Mutating a nanobody against a SEC-C domain-containing protein

The target was a SEC-C domain-containing protein from Streptomyces, possibly a single domain of it.

Target sequence: FPVAVLHWPEAELDELLAAYPELEAEYPTYRAHLTDIEASLRELAQAGTPNLGIVRATVPSYEAFAASETTHPSTAALLPQYATTLAARARATAWPPASDAACWCGSPRTYGVCHGDDQV

Starting nanobody, numbered sequentially along the chain: QVKLEESGGGLVQAGGSLRLSCAASGSTDGINAVGWFRQAPGKEREFVADIYVLSGDTYYADSVKGRFTIYRDNYKNTVYLQMNSLKPEDTAVYYCNADKIGISYEYWGQGTQVTVSS

Predicted starting complex, target first:
């Protein structure tokens, strides 16, 4: 996938913000994070960007990635590079899912009634 | 969508200076880094400099260190590249580039021509 958006599961987002409080302006709440992921992907799709994906992020995986980087010790500076690496190696999940498939967010709802709802 | 608009290019004699501007508009929340690349005729696009919004850290290609300075204004929607001691080999189209926290997508401007005459 040439374009991927990071999804932090709720506990991982809490852990991320505890470790890196400078990211609070970007991630004010978990619900806002989920809304922002869907909105960003819709905006890219409407602009004609093909092959969009979502990658699941964890703090241990990010910190292992950041420790292997020697040029940028700032944690926020490496998040786009981390997303690129995950898309290349761990394989992104294609966005959007089918309407009747599980939603990418991990809820018990299908995509079509969860984040695929056009009520956004 | 982030839209990037470069300005400040032009013709200048060797030894001279120019300041490039990159104005960001649209969905600018969450920008991680803004930077400059350049492309001379027949060459691949090459990194020049970038600045990281949260840390303020700056990085430069070796070929421009000590001559070019990247900085961001206090109102956070414009990044500048001050180019001093310009050389004919600095002649290129200069492109502004940005990315966002948490997205692997890169945004590009349309470029501004810099021509350094001997």
């Amino acid at each position: 996938f040439p374009v991927a958006v990071l999804h932090w599961p709720e506990a991982e987002l809490d852990e991320l913000l505890a470790a890196y409080p400078e990211l609070e302006a970007e991630y004010p709440t978990y619900r806002a994070h989920l809304t922002d992921i869907e909105a960003s992907l819709r905006e890219l799709a409407q602009a004609g960007t093909p092959n969009l994906g979502i990658v699941r992020a964890t703090v241990p995986s990010y910190e292992a990635f950041a420790a292997s980087e020697t040029t940028h010790p700032s944690t926020a500076a490496l998040l786009p590079q981390y997303a690129t690496t995950l898309a290349a190696r761990a394989r992104a999940t294609a966005w959007p899912p089918a309407s009747d498939a599980a939603c990418w967010c991990g809820s018990p709802r299908t995509y079509g009634v969860c984040h695929g709802d056009d009520q956004v | 969508q982030v839209k990037l608009e470069e300005s400040g290019g032009g013709l200048v004699q060797a030894g001279g200076s120019l300041r490039l501007s990159c104005a960001a508009s649209g969905s600018t929340d969450g920008i991680n880094a803004v930077g400059w690349f350049r492309q001379a005729p027949g060459k691949e696009r090459e990194f020049v400099a970038d600045i990281y919004v949260l840390s303020g850290d700056t990085y430069y290609a070796d070929s421009v260190k000590g001559r070019f300075t990247i900085y961001r204004d206090n109102y956070k929607n414009t990044v500048y590249l001050q180019m001093n001691s310009l050389k004919p080999e600095d002649t290129a189209v200069y492109y502004c580039n940005a990315d966002k926290i948490g997205i692997s997508y890169e945004y590009w401007g349309q470029g501004t021509q810099v021509t350094v005459s001997s």

All structures and binding outcomes described here were predicted from models of the complex, and none was measured.

The first candidate combined N32T in CDR1 with L54S in CDR2. N32 had hydrogen-bonded to the backbone of target A77 and rested against A77 and P80, while L54 touched target A76. The pair was predicted to be damaging, and the starting nanobody remained the working design. No reliable binding position emerged. Shortening either side chain could have loosened the hold on this part of the target.

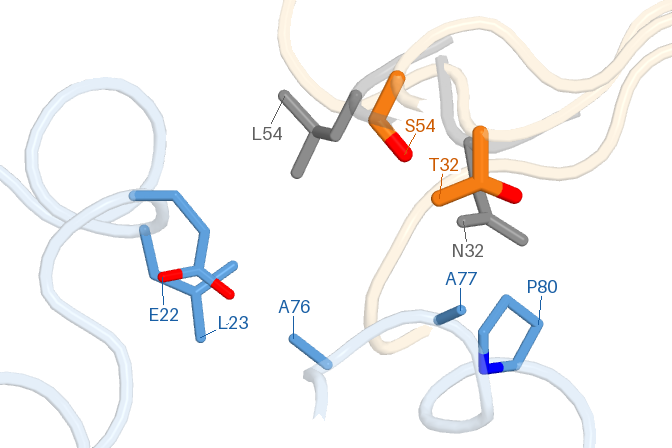
N32T and L54S with target A76, A77 and P80, with old side chains in gray, new ones in orange and target residues in blue. These views use one predicted model apiece and draw its polar contacts as dashes; the discussion ignores those that don't recur across predictions.

G30Y replaced a CDR1 glycine that only grazed target E26. The candidate ranked lower and was set aside. Its placement on the target was uncertain, but the loop may have needed the flexibility or small size of glycine.

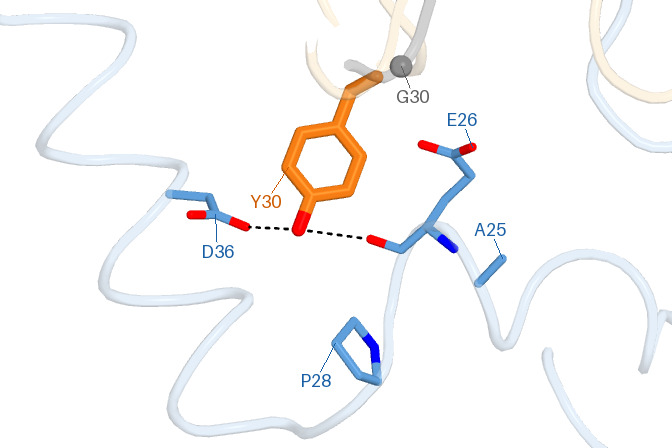
G30Y with target A25, E26 and P28.

N32H was paired with K100L in CDR3. N32 supplied the hydrogen bond to target A77, whereas K100 made only marginal contact with target P80. The predicted effect was strongly negative, and neither mutation was kept. The complex could not be modelled with confidence. Histidine may have fitted poorly in place of asparagine, although K100L could also have been responsible.

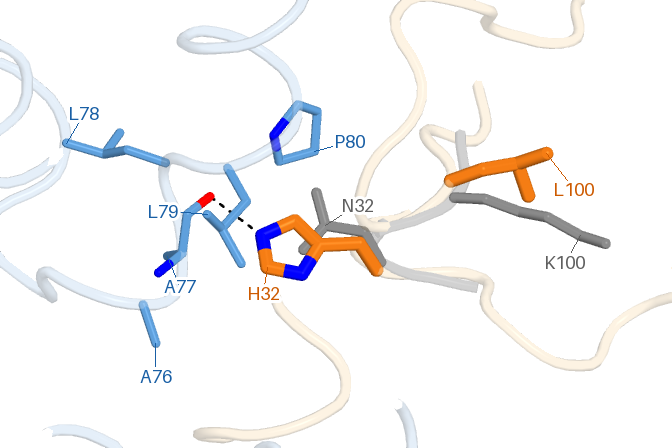
N32H and K100L with target A77, L79 and P80.

Y105L changed a CDR3 tyrosine that lay against target V3, L44 and T49. It was predicted to be tolerated, with about the same rank, and the working design stayed as it was. Leucine retained only the V3 contact. Elsewhere, binder Y52 gained a hydrogen bond to target H72, and binder S104 lost one to the backbone of target P2. The longer reach of tyrosine appeared dispensable.

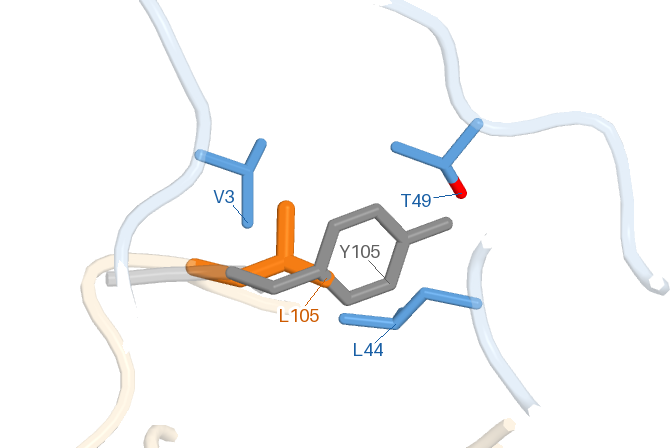
Y105L with target V3, L44 and T49.

Y59A removed a CDR2 side chain that both touched and hydrogen-bonded to target H72. The modelled interaction was essentially unchanged, and the mutation was not adopted. Alanine had no lasting contact with the target, and the bond from binder S104 to target P2 again disappeared. Both hydrogen bonds probably contributed little.

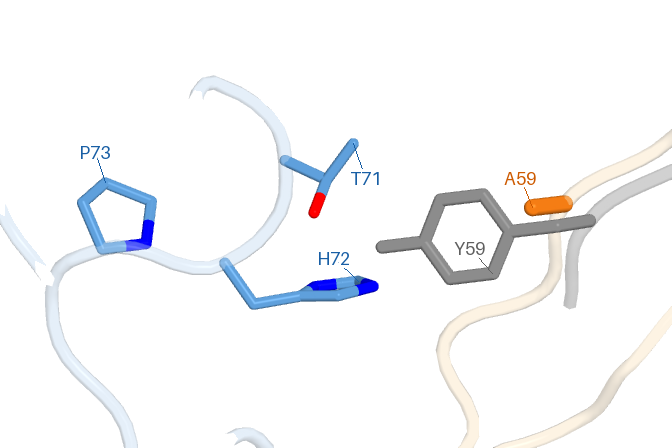
Y59A with target T71, H72 and P73.

G102Q added a side chain in CDR3, where glycine had formed a backbone-to-backbone hydrogen bond with L6 in a target strand. It was predicted to boost binding and became part of the working design. Glutamine preserved that bond, nestled against target L6 and Y27, and hydrogen-bonded to Y27, H33 and the L6 backbone. Its amide, both a donor and an acceptor, seemed to satisfy polar groups that glycine could not reach. This apparently outweighed the loss of the bonds from binder Y59 to target H72 and binder S104 to target P2.

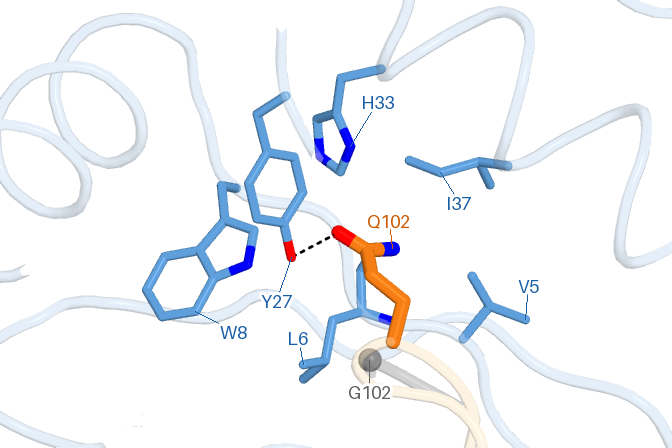
G102Q with target L6, W8, Y27 and H33.

Y52L exchanged the CDR2 tyrosine resting on target A77 for leucine. The modelled interaction got much weaker, so tyrosine stayed. Leucine still touched A77, but binder Q102 lost its additional bond to the backbone of target L6. The local contacts did not explain so large a drop.

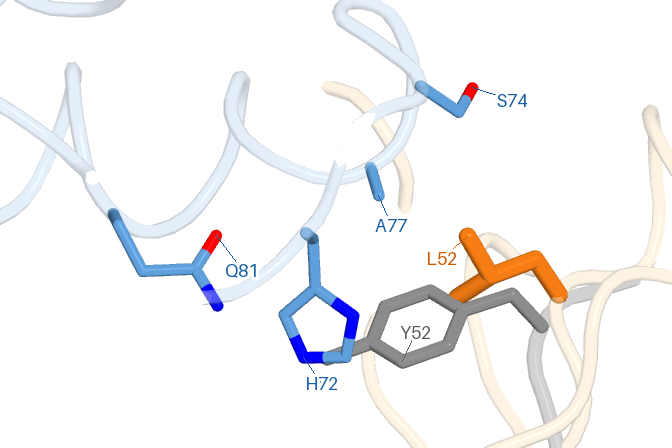
Y52L with target H72, A77 and Q81.

S27Y altered the CDR1 serine that hydrogen-bonded to E43 on a target helix. This candidate ranked far lower and was discarded. It had no dependable binding position. Tyrosine also has a hydroxyl, but carries it much farther from the backbone, so it probably could not reproduce the short link made by serine.

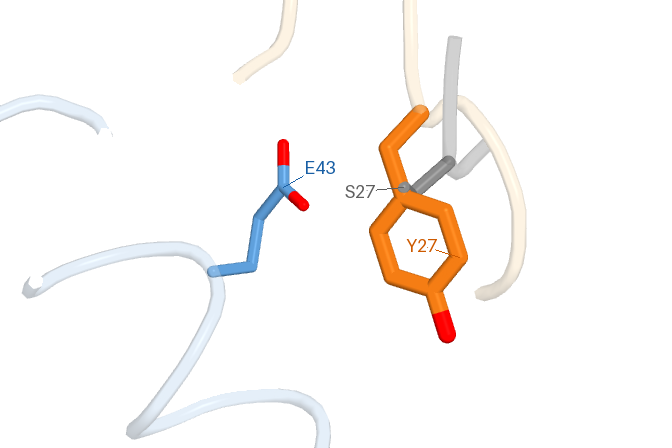
S27Y with target E43.

Y52T put a small polar residue in place of the tyrosine contacting target A77. It was predicted to diminish binding and was not retained. Threonine hardly reached A77, which suggested that it was too short to cover this surface.

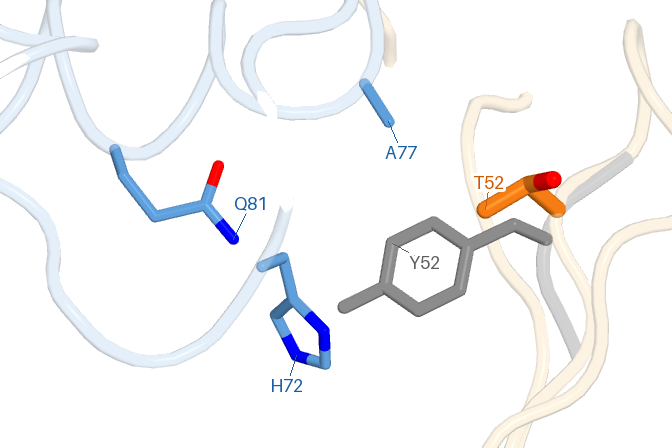
Y52T with target H72, A77 and Q81.

D29F replaced a CDR1 aspartate that had no consistent target contact. The predicted effect was negative, and aspartate was kept. Phenylalanine settled against target A25 and E26, while binder Q102 gained contact with target V5 but lost its additional bond to the L6 backbone. The new packing may have come at the expense of a better CDR3 fit.

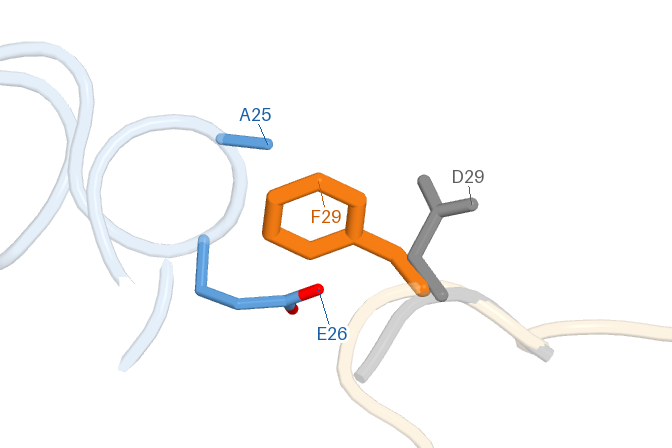
D29F with target A25 and E26.

Y52S and D99L were introduced together. Y52 had touched target A77, and D99 in CDR3 had touched target P80. The pair was predicted to be highly damaging and was dropped. With no trustworthy model of the complex, the cause remained open. Serine may have been too small at 52, and leucine may have lacked a polar interaction needed at 99.

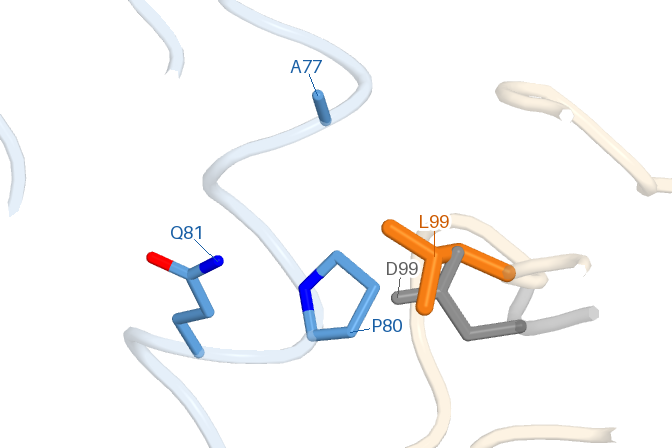
D99L with target A77, P80 and Q81.

Y105Q placed a polar side chain where tyrosine met target V3, L44 and T49. The candidate ranked about level with the working design and did not replace it. Glutamine touched only V3, and binder Q102 gained a hydrogen bond to target W8. Again, an aromatic ring seemed unnecessary at 105.

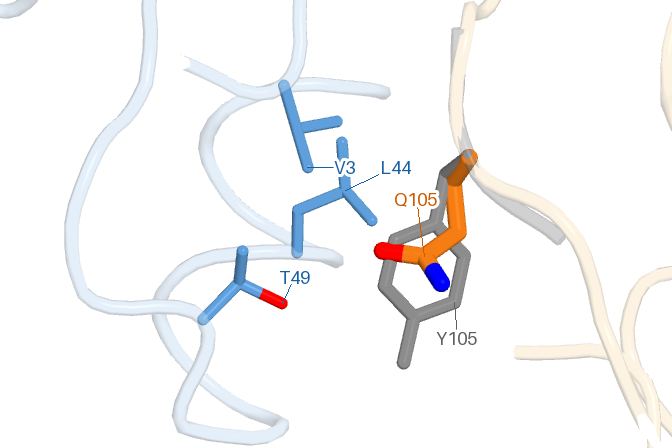
Y105Q with target V3, L44 and T49.

Y105L was then tried with Q102 present, replacing the same tyrosine against target V3, L44 and T49. It was predicted to be advantageous and joined the working design. Leucine contacted V3, and binder Q102 formed the bond to target W8. Since Y105Q had also produced that bond without a gain, the nonpolar match between leucine and valine may have mattered too. The earlier neutral result for Y105L suggested that its benefit depended on Q102.

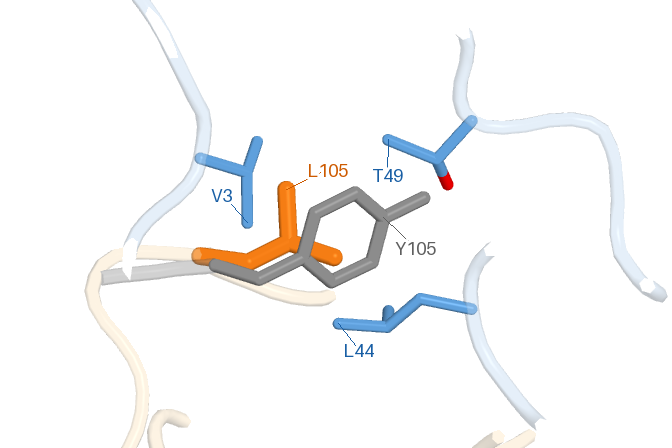
Y105L with target V3, L44 and T49.

D99F substituted an aromatic ring for the aspartate beside target P80. It was predicted to diminish binding sharply and was rejected. Phenylalanine contacted target A76, A77 and P80, but the nanobody shifted. Binder N32, F47 and D50 made new contacts with target E26, P73 and S74, respectively. Meanwhile, binder S27 lost its bond to target E43, and N32 lost its bond to A77 and its contact with P80. The bulky ring seemed to have pushed the binder off more valuable anchors.

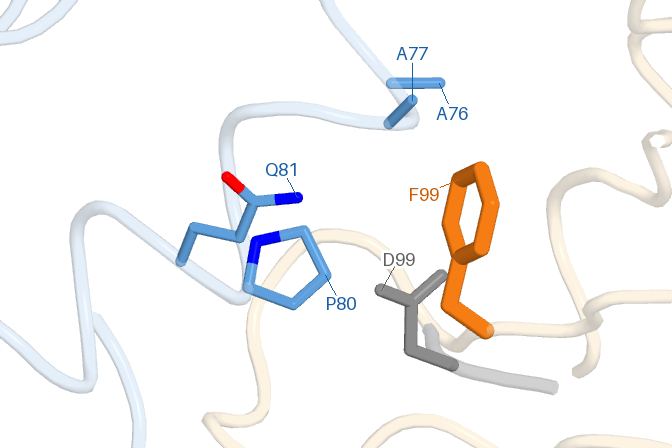
D99F with target A76, A77 and P80.

Y52L was revisited in the updated working design, where the tyrosine touched target H72 and A77. The candidate ranked lower and was not carried forward. Leucine kept the A77 contact but not the one with H72, and binder D50 gained a hydrogen bond to H72. That bond apparently did not make up for the missing ring.

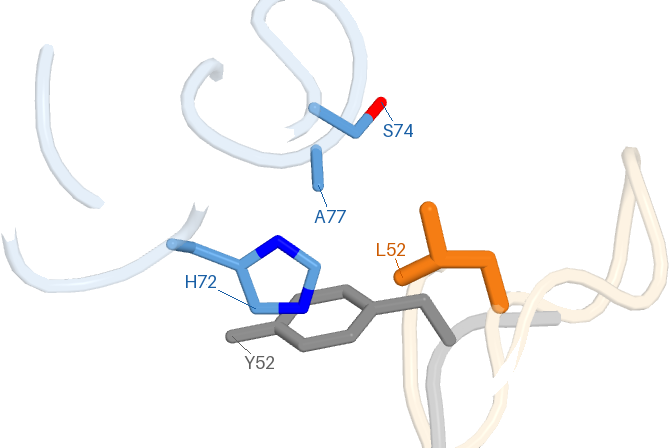
Y52L with target H72, S74 and A77.

The next candidate combined Y52L with D50R, also in CDR2. D50 had no persistent target contact, while Y52 lay against target H72 and A77. The modelled interaction got stronger, and both mutations entered the working design. Leucine rested on A77, and arginine only brushed target A77 and Q81. Because Y52L alone had ranked lower, D50R made the difference in this background, although it was never tried with tyrosine at 52. Such light contacts did not explain the gain. Arginine may have filled space vacated by the ring, or its positive charge may have suited this rather acidic target.

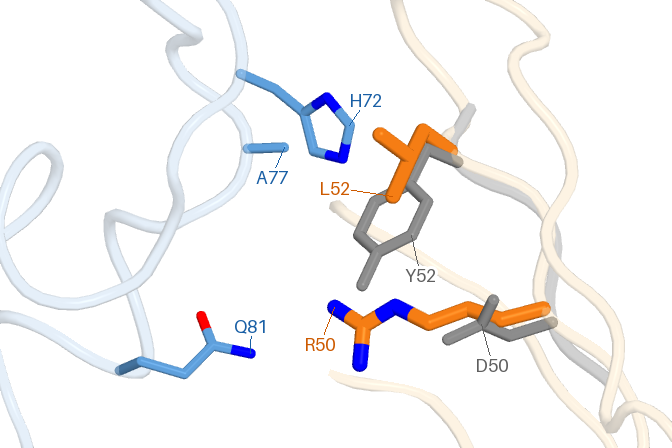
Y52L and D50R with target H72, A77 and Q81.

S27K was combined with L54E. S27 hydrogen-bonded to target E43, and L54 now leaned on target E22. The candidate ranked far lower, and both mutations were left out. Lysine formed a salt bridge with E43, but the backbone of binder Q1 lost its bond to that residue, and binder Q102 lost its packing on target L6 and its bond to W8. E54 scarcely touched E22. Repulsion between these glutamates or crowding by lysine could have been responsible.

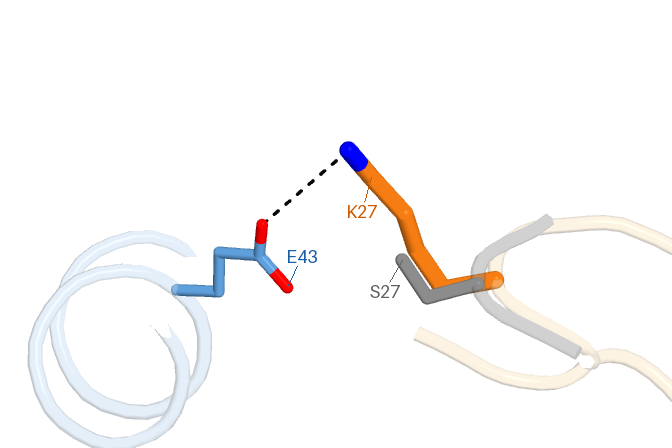
S27K with target E43.

N32V was paired with I103V in CDR3. N32 held target A77 and P80, and I103 lay against target V5. The predicted effect was strongly negative, so the working design was unchanged. The models gave no convincing binding position. Valine could not supply the side-chain hydrogen bond at 32 and offered less nonpolar surface at 103, but these effects could not be separated.

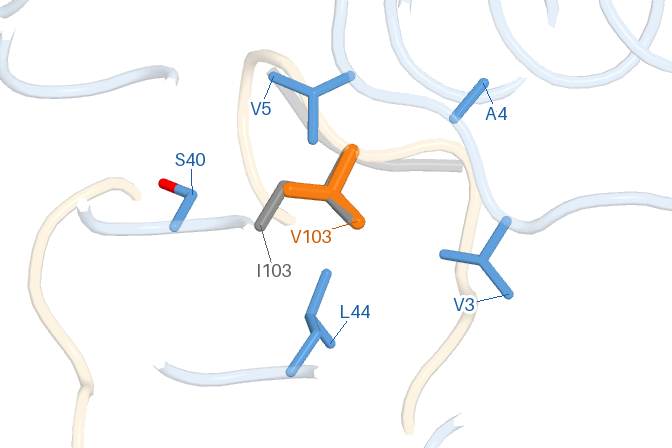
I103V with target V3, A4 and V5.

S104A removed a CDR3 hydroxyl. The serine had bonded to the backbone of target A4 through both its backbone and its side chain, and had touched target A83 and T84. The mutation was predicted to be damaging and was not kept. Alanine preserved the backbone pairing and packed against A4, A83 and T84, so the lost hydroxyl bond was the likely cost.

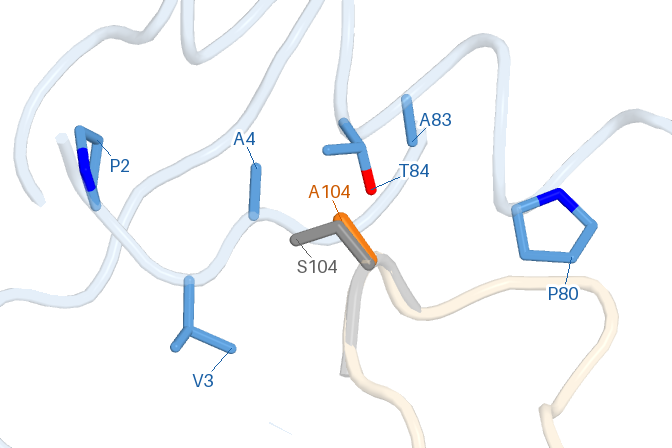
S104A with target A4, A83 and T84.

The best design overall carried D50R, Y52L, G102Q and Y105L. It ranked far higher than the starting nanobody, and its interface was predicted with confidence.

Final sequence: QVKLEESGGGLVQAGGSLRLSCAASGSTDGINAVGWFRQAPGKEREFVARILVLSGDTYYADSVKGRFTIYRDNYKNTVYLQMNSLKPEDTAVYYCNADKIQISLEYWGQGTQVTVSS

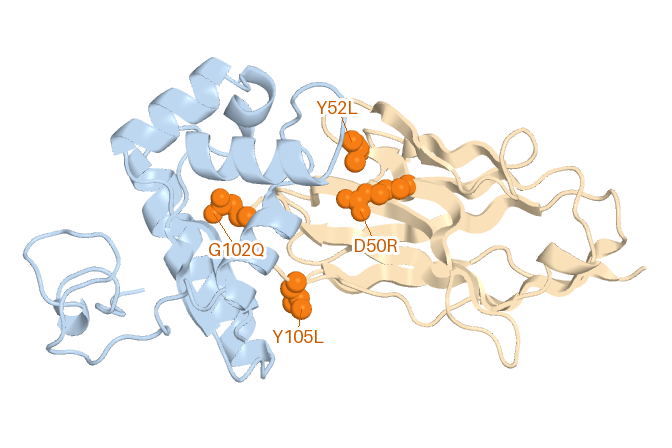
The final complex, with the target in pale blue, the binder in pale orange and side chains that differ from the start as orange spheres.

The predictions favored a CDR3 that paired its backbone with the target strand at A4 and L6. Along it, they favored glutamine at binder position 102 to reach target L6, W8 and Y27, serine at 104 to bond to target A4, and leucine at 105 against target V3. Binder I101 and I103 supplied nonpolar packing around target L23 and V5, though neither was tested alone.

Outside that strand, the favored designs kept a short hydrogen-bonding side chain at binder 27 for target E43, and binder N32 and D99 against target A77 and P80. Every candidate that changed N32 ranked lower, but each also carried another mutation. Position 52 needed enough bulk to cover target A77, with leucine favored only alongside R50, while Y59 appeared dispensable. The predictions argued against aromatic rings at binder 27, 29, 30 and 99, and more tentatively against an acidic side chain facing target E22. New packing or a new salt bridge was not favored when it came with the loss of the established hydrogen bonds.